# Swapping side chains on a minibinder for an HMA domain-containing protein

The target was an HMA domain-containing protein from Lactobacillaceae.

Target sequence: MLYVNTALMQDKIIDLLTNFDDANLTFKYVDKQGIKLRFETNATDLEAAAKKVKAAIKAQSWGSVLYFQVGVE

Starting binder sequence: DNIFKKFLKAAKKILKKLKKRRKKLSEKEFEEIIFLLNAFIVLAKKNVKDKKIFKELLSTIKKYLSPKEFKEFKKIVDDYFNQ

Computed backbone of the complex, before any changes:
Amino acid sequence: MLYVNTALMQDKIIDLLTNFDDANLTFKYVDKQGIKLRFETNATDLEAAAKKVKAAIKAQSWGSVLYFQVGVE
Amino acid sequence: DNIFKKFLKAAKKILKKLKKRRKKLSEKEFEEIIFLLNAFIVLAKKNVKDKKIFKELLSTIKKYLSPKEFKEFKKIVDDYFNQ
């Protein structure tokens, strides 16, 4: 399970991960628990997937100022 | 005094009081409060001046703060936008 902690831009993050631009890496939104968004993934290396998600969010125009955390649980 | 330092000082006070109130908060609630306090600090450090962002953060953290703590934090935010 991969998670993203954020107080802002939750809908944008869900859309980004649901339509993730990587041919071999997919995410499915599971639920929201306050600031925590939870996703299932087909990734075999969850820490590598988390790094890719973090980079993808930072690459967005709205993501450069965003305080967020990406992790594995 | 730097407004960033005022946010840090207020966050430290809140964290100290939260440790005394820990039995009233779940681990998830405690993590959320720490995350929100850090969000204010990071935004101030990056000199972000978007009032909508700060209003959303204030609304979210309000349920975890006493009226006095919230008033103090809101005043720091107001001062941030008036500098």
């Amino acid at each position: 399970m991969l998670y993203v902690n954020t107080a802002l831009m939750q809908d944008k993050i869900i859309d980004l991960l649901t339509n993730f631009d990587d041919a071999n890496l997919t995410f499915k939104y599971v639920d929201k628990q306050g600031i925590k968004l939870r996703f299932e993934t087909n990734a075999t290396d969850l820490e590598a997937a988390a790094k890719k998600v973090k980079a993808a969010i930072k690459a967005q125009s709205w993501g450069s100022v965003l305080y967020f955390q990406v992790g594995v649980e | 005094d730097n407004i960033f330092k005022k946010f840090l000082k207020a966050a430290k006070k809140i964290l100290k009081k939260l440790k005394k109130r820990r039995k009233k908060l779940s681990e998830k609630e405690f993590e959320e409060i720490i995350f929100l306090l850090n969000a204010f600090i990071v935004l101030a450090k990056k000199n972000v001046k978007d009032k909508k962002i700060f209003k959303e953060l204030l609304s979210t953290i309000k349920k975890y703060l006493s009226p006095k703590e919230f008033k103090e934090f809101k005043k720091i935010v107001d001062d941030y936008f008036n500098q």

All structures and binding outcomes here were predicted by computer, and none was measured.

## Mutant 1

The binder received tryptophan in place of Glu32, which lay against target Ile35. The mutant ranked lower than the starting design, which remained the running best. No reliable pose emerged, but the bulky ring may have been hard to accommodate.

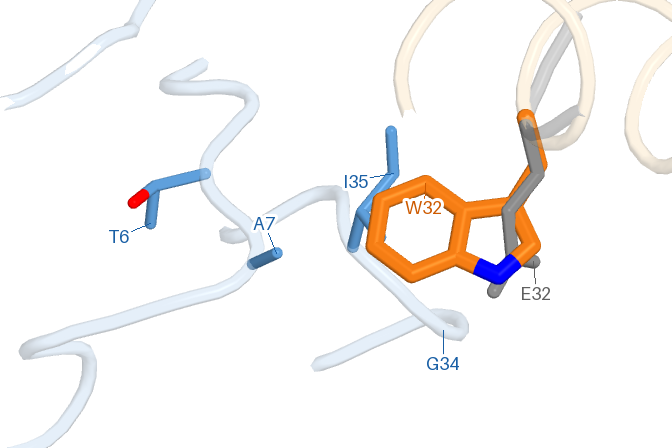
Tryptophan (orange) in place of Glu32 (gray), overlaid on the earlier pose, with target Thr6, Ala7, Gly34 and Ile35 (blue). These views use one predicted model apiece and draw its polar contacts as dashes; the text goes by what most predictions agree on, which may be fewer bonds.

## Mutant 2

Three swaps came together: isoleucine in place of Asn38, isoleucine in place of Val48 and lysine in place of Glu56. The old residues touched target Tyr67, Val65 and Leu8, respectively. The predicted effect was negative. The pose was uncertain, and no single swap could be blamed.

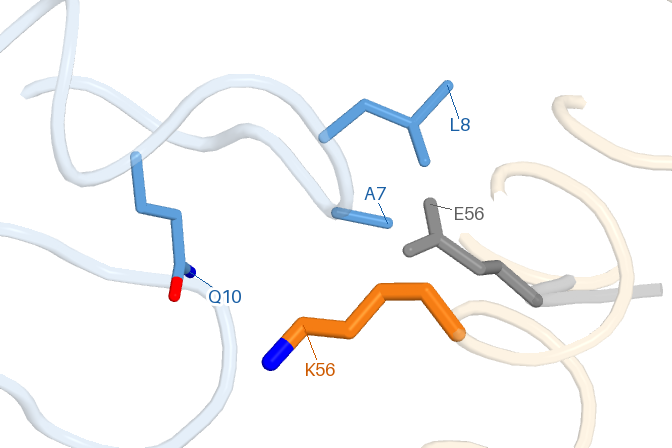
Lysine in place of Glu56, with target Ala7, Leu8 and Gln10.

## Mutant 3

Serine went in place of Leu57, a helix 3 residue that grazed target Ala7. This was predicted to be tolerated, but was not kept. The serine met target Leu8, while binder Ile53 and Glu56 lost touch with it, so gains and losses may have balanced.

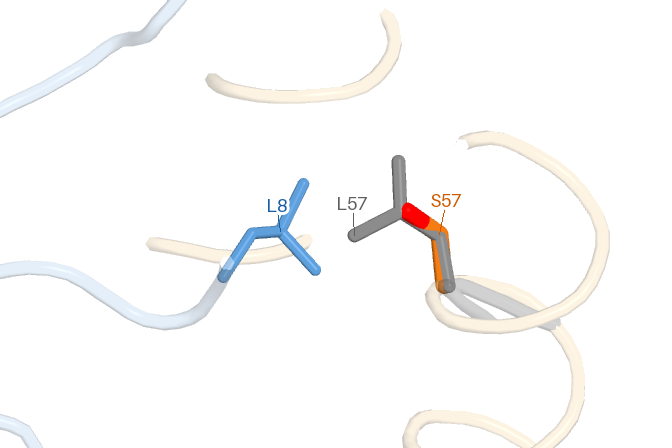
Serine in place of Leu57, with target Leu8 and the old binder overlaid on the new pose.

## Mutant 4

This mutant carried arginine in place of Glu56, which rested on target Leu8. It came out behind in the prediction, with no dependable pose. Both mutants with a positive charge here had fallen behind, suggesting that the acidic side chain suited this spot better.

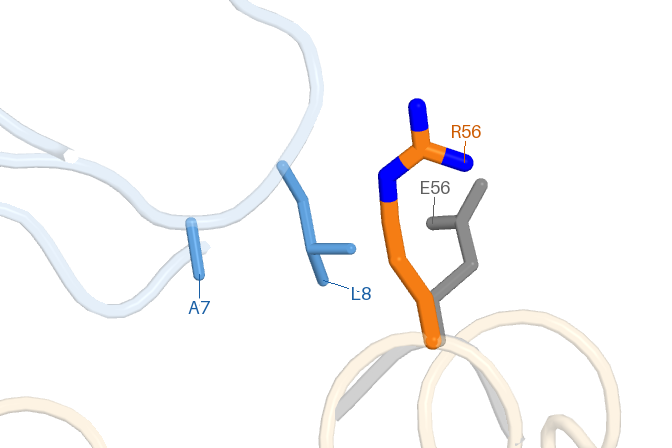
Arginine in place of Glu56, overlaid on the earlier pose, with target Ala7 and Leu8.

## Mutant 5

Asparagine was put in place of Phe35, whose ring reached from helix 2 to target Asn5, Thr6, Ala7, Ile35, Tyr67, Phe68 and Gln69. The mutant scored below the running best and could not be placed with confidence. A small polar amide probably could not cover so broad a patch.

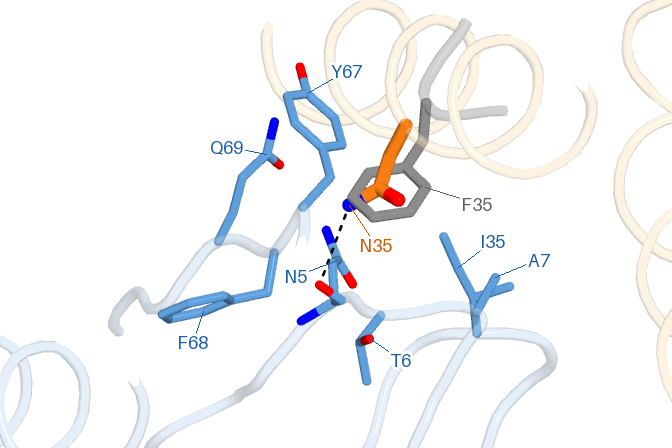
Asparagine in place of Phe35, with target residues including Asn5, Ile35 and Tyr67.

## Mutant 6

The swaps were arginine in place of Lys28, valine in place of Phe35 and leucine in place of Lys46. Lys28 had hydrogen-bonded to target Gln33, Phe35 had covered its broad patch, and Lys46 had brushed target Ser64 and Val65. The ranking hardly moved, and the running best stood.

The binder shifted, bringing its Val42 and Leu43 onto target Leu8. The new valine kept most of the ring's partners, the arginine sat near the like charge of target Lys36, and Leu46 found no lasting contact. Fresh hydrophobic packing may have offset the losses.

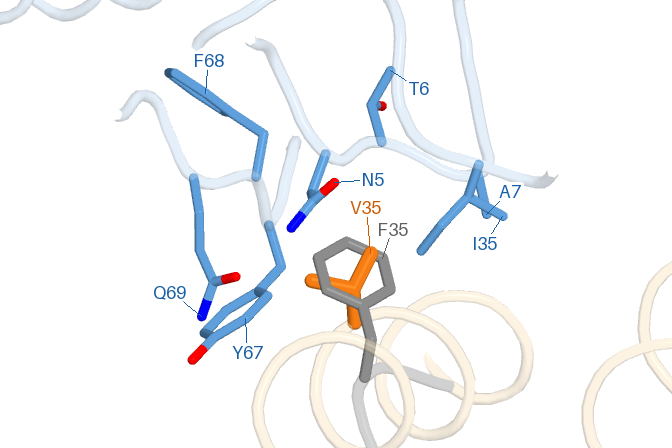
Valine in place of Phe35, with target residues including Asn5, Ile35 and Tyr67.

## Mutant 7

Aspartate went in place of Lys28, leucine in place of Asn38 and methionine in place of Val77. The first two positions had touched target Gln33 and Tyr67, while the third lay outside the interface. The set scored level with the running best and was dropped. The hydrogen bond to target Gln33 vanished and the leucine stayed on target Tyr67; new packing, such as binder Leu36 on target Ala7, perhaps compensated.

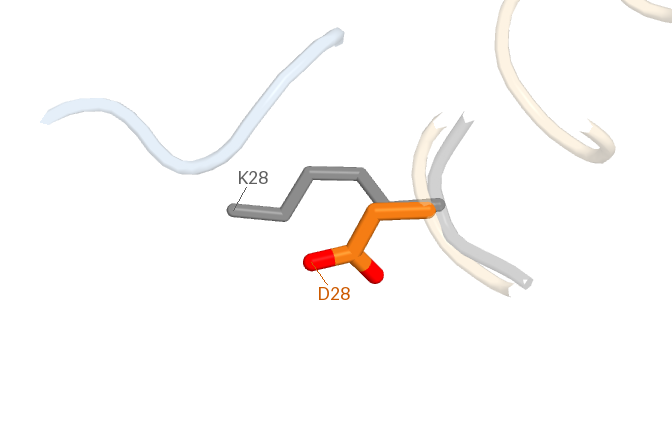
Aspartate in place of Lys28, with the old binder overlaid on the new pose and no target residue close enough to draw.

## Mutant 8

Helix 2 received asparagine in place of Ala39, whose methyl group touched target Tyr67. The predicted effect was strongly positive, and this became the running best.

The asparagine nestled against target Leu8, Leu66 and Tyr67 and hydrogen-bonded to the backbone of target Val65 and Tyr67. An amide can both donate and accept hydrogen bonds, so it probably satisfied exposed backbone groups in this loop as alanine could not. Binder Leu36 also settled onto target Ala7 and Leu8, and binder Glu31 onto target Ile35.

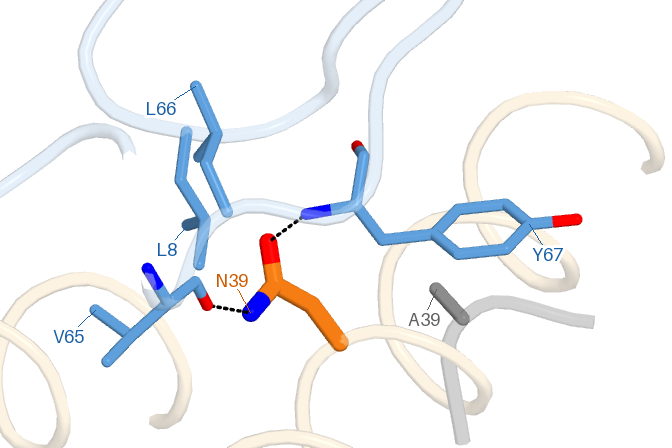
Asparagine in place of Ala39, with target Leu8, Val65, Leu66 and Tyr67.

## Mutant 9

Next came glycine in place of Asn39, the residue bonded to the target loop's backbone. The mutant ranked far lower, and its pose was unresolved. Glycine has no side chain to make those bonds, and its flexibility may also have loosened the helix.

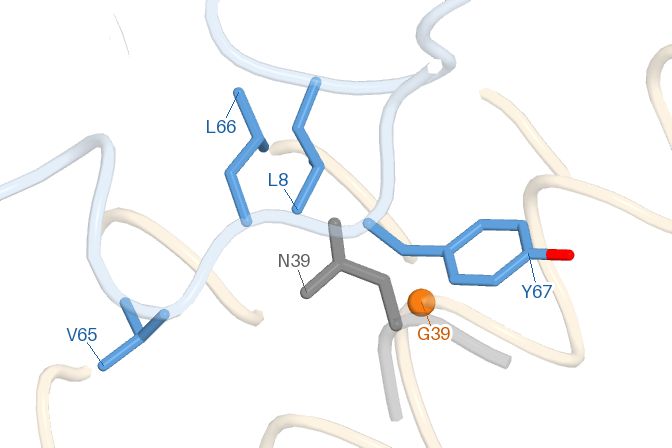
Glycine in place of Asn39, with target Leu8, Val65, Leu66 and Tyr67.

## Mutant 10

Leucine in place of Asn38, a neighbour of target Tyr67, was now tried alone. The swap was predicted to be damaging. Leucine touched the same tyrosine, so the contacts did not explain the drop. In mutant 7, this swap had been tolerated with different companions and alanine at position 39.

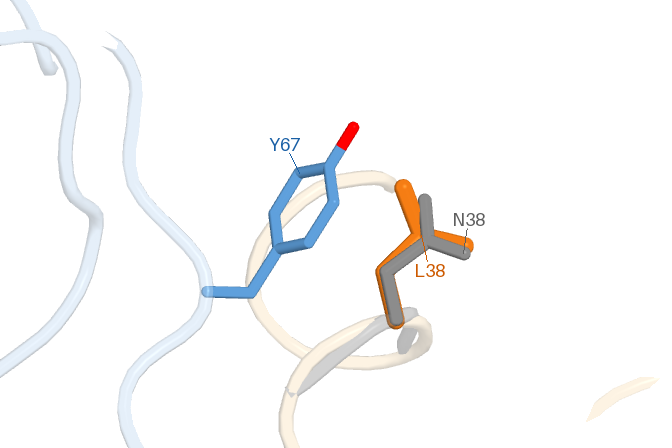
Leucine in place of Asn38, with target Tyr67.

## Mutant 11

Arginine stood in place of Lys46, which by now hydrogen-bonded to the backbone of target Ser64. This mutant came out far behind in the prediction and lacked a trustworthy pose. The charge was unchanged, so arginine's broader tip may have fitted poorly beside the loop.

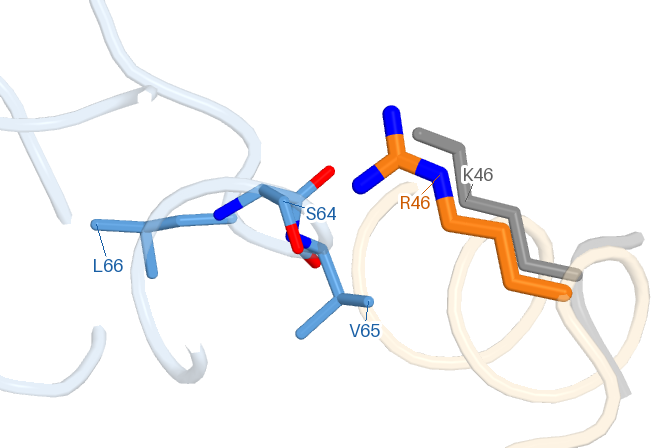
Arginine in place of Lys46, overlaid on the earlier pose, with target Ser64, Val65 and Leu66.

## Mutant 12

The binder took lysine in place of Ala10, asparagine in place of Lys28 and threonine in place of Tyr64. Of the old residues, only Lys28 steadily touched the target, at Gln33. The mutant scored far above the running best and replaced it.

Asn28 lay against target Gly34, while Lys10 and Thr64 stayed off the interface. Binder Phe35 regained target Thr6, though contacts with target Val65 and Met9 were lost elsewhere. These modest changes did not clearly explain the gain, and no swap could be credited alone.

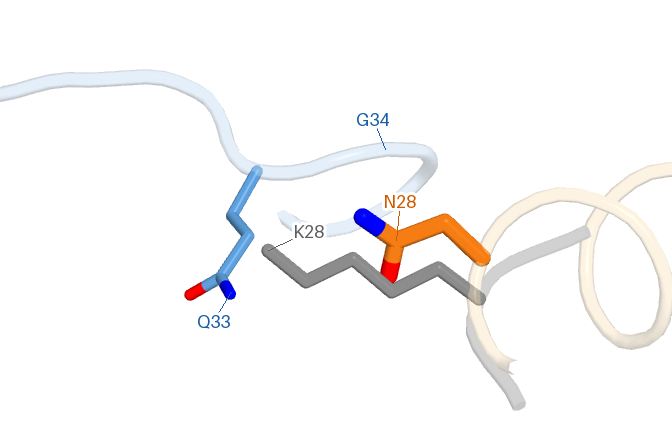
Asparagine in place of Lys28, with target Gln33 and Gly34.

## Mutant 13

Isoleucine was tried in place of Phe35, which touched target Asn5, Thr6, Ile35, Tyr67 and Gln69. The predicted effect was strongly negative. Isoleucine missed Thr6 and Gln69, and binder Lys46 lost its backbone hydrogen bond. The flat ring probably filled this site better; valine had been tolerated only alongside other swaps and in a shifted pose.

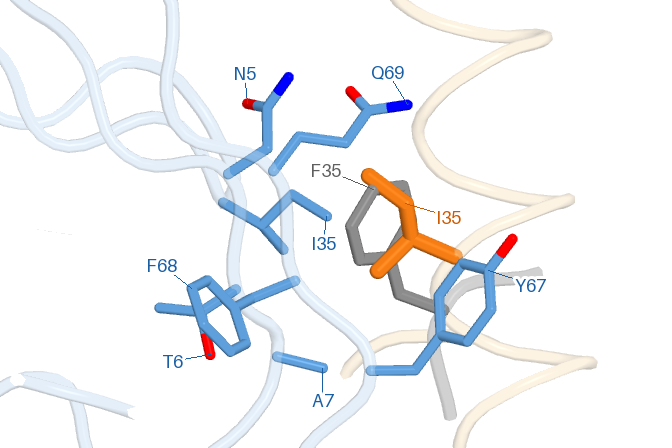
Isoleucine in place of Phe35, with target residues including Thr6, Tyr67 and Gln69.

## Mutant 14

This mutant had histidine in place of Asn39, the hydrogen-bond partner of target Val65 and Tyr67. It ranked far lower. Histidine kept the packing and the Val65 bond but lost the Tyr67 bond, and binder Glu56 lost a hydrogen bond to the backbone of target Met9. The ring apparently could not reproduce the amide's geometry.

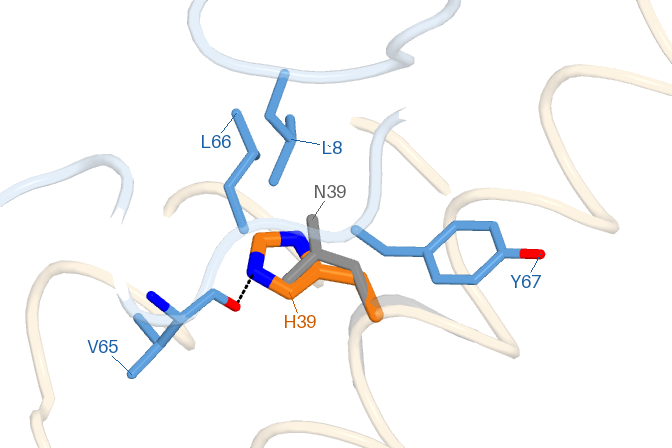
Histidine in place of Asn39, with target Leu8, Val65, Leu66 and Tyr67.

## Mutant 15

Lysine went in place of Glu31, which leaned on target Ile35. The charge reversal was predicted to be tolerated, leaving the running best unchanged. Lysine made the same contact, which likely relied on the carbon stretch that both side chains share.

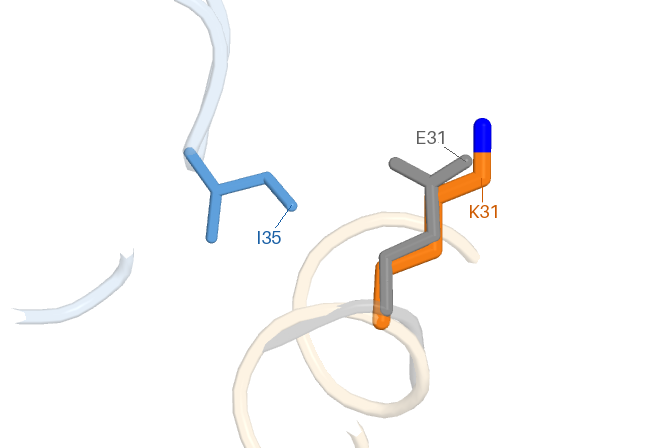
Lysine in place of Glu31, with target Ile35.

## Mutant 16

The swap was aspartate in place of Glu32, another partner of target Ile35. The mutant scored below the running best. One carbon shorter, aspartate only skimmed target Ala7, Gly34 and Ile35, suggesting that reach mattered even with the charge preserved.

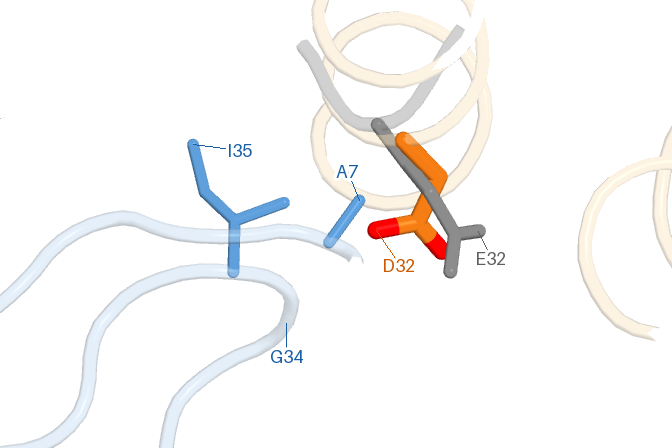
Aspartate in place of Glu32, with target Ala7, Gly34 and Ile35.

## Mutant 17

Methionine went in place of Ile3, leucine in place of Phe4 and leucine in place of Tyr80, all positions without a lasting target contact. Together they were predicted to be highly damaging. The new residues also stayed off the target, yet binder Glu56 lost its bond to target Met9. Altered packing among the binder's helices may have disturbed the interface indirectly.

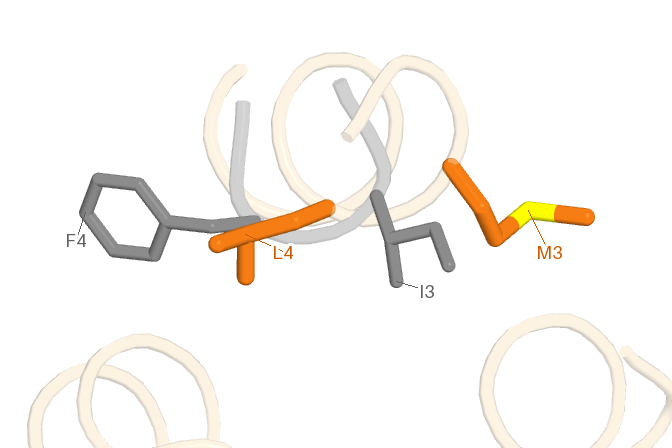
Methionine in place of Ile3 and leucine in place of Phe4, with no target residue close enough to draw.

## Mutant 18

This mutant combined methionine in place of Ile3, leucine in place of Asn38 and isoleucine in place of Phe73. Only Asn38 had consistently met the target, at Tyr67. The combination came out far behind in the prediction. Leucine retained that contact, but binder Glu56 again lost its bond to target Met9. The leucine, unfavorable alone in mutant 10, may have contributed, as may changes within the binder's fold.

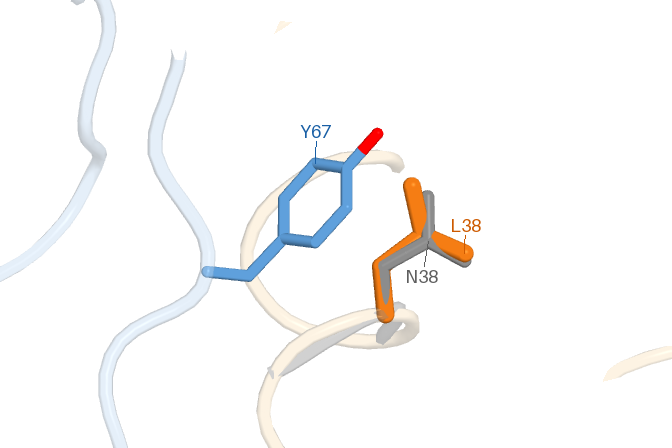
Leucine in place of Asn38, with target Tyr67.

## What the predictions favored

Mutant 12 was the best design, ranking far higher than the start with a confidently predicted interface. It carried Asn39 from mutant 8, plus Lys10, Asn28 and Thr64.

Final binder sequence: DNIFKKFLKKAKKILKKLKKRRKKLSENEFEEIIFLLNNFIVLAKKNVKDKKIFKELLSTIKKTLSPKEFKEFKKIVDDYFNQ

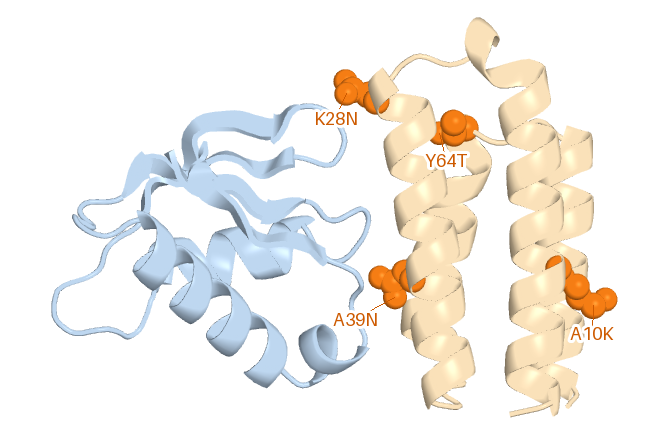
The final complex, with the target pale blue, the binder pale orange and side chains that differ from the start as orange spheres.

The predictions favored a binder whose helix 2 combined broad packing with hydrogen bonds to the target's loop backbone. Asparagine at 39 bonded to target Val65 and Tyr67, phenylalanine at 35 spanned the patch around target Ile35 and Tyr67, and lysine at 46 reached target Ser64. Glutamate was preferred at 32 and asparagine at 38, while position 31 accepted either charge. Binder Leu36, Val42, Leu43 and Leu57 supplied hydrophobic contacts, and Glu56 bonded to the backbone of target Met9.

The predictions argued against glycine or histidine at 39, asparagine or isoleucine at 35, aspartate or tryptophan at 32, leucine at 38, arginine at 46 and a positive charge at 56. They also suggested caution in replacing several hydrophobic residues of helices 1 and 4 at once, even though these lay away from the target.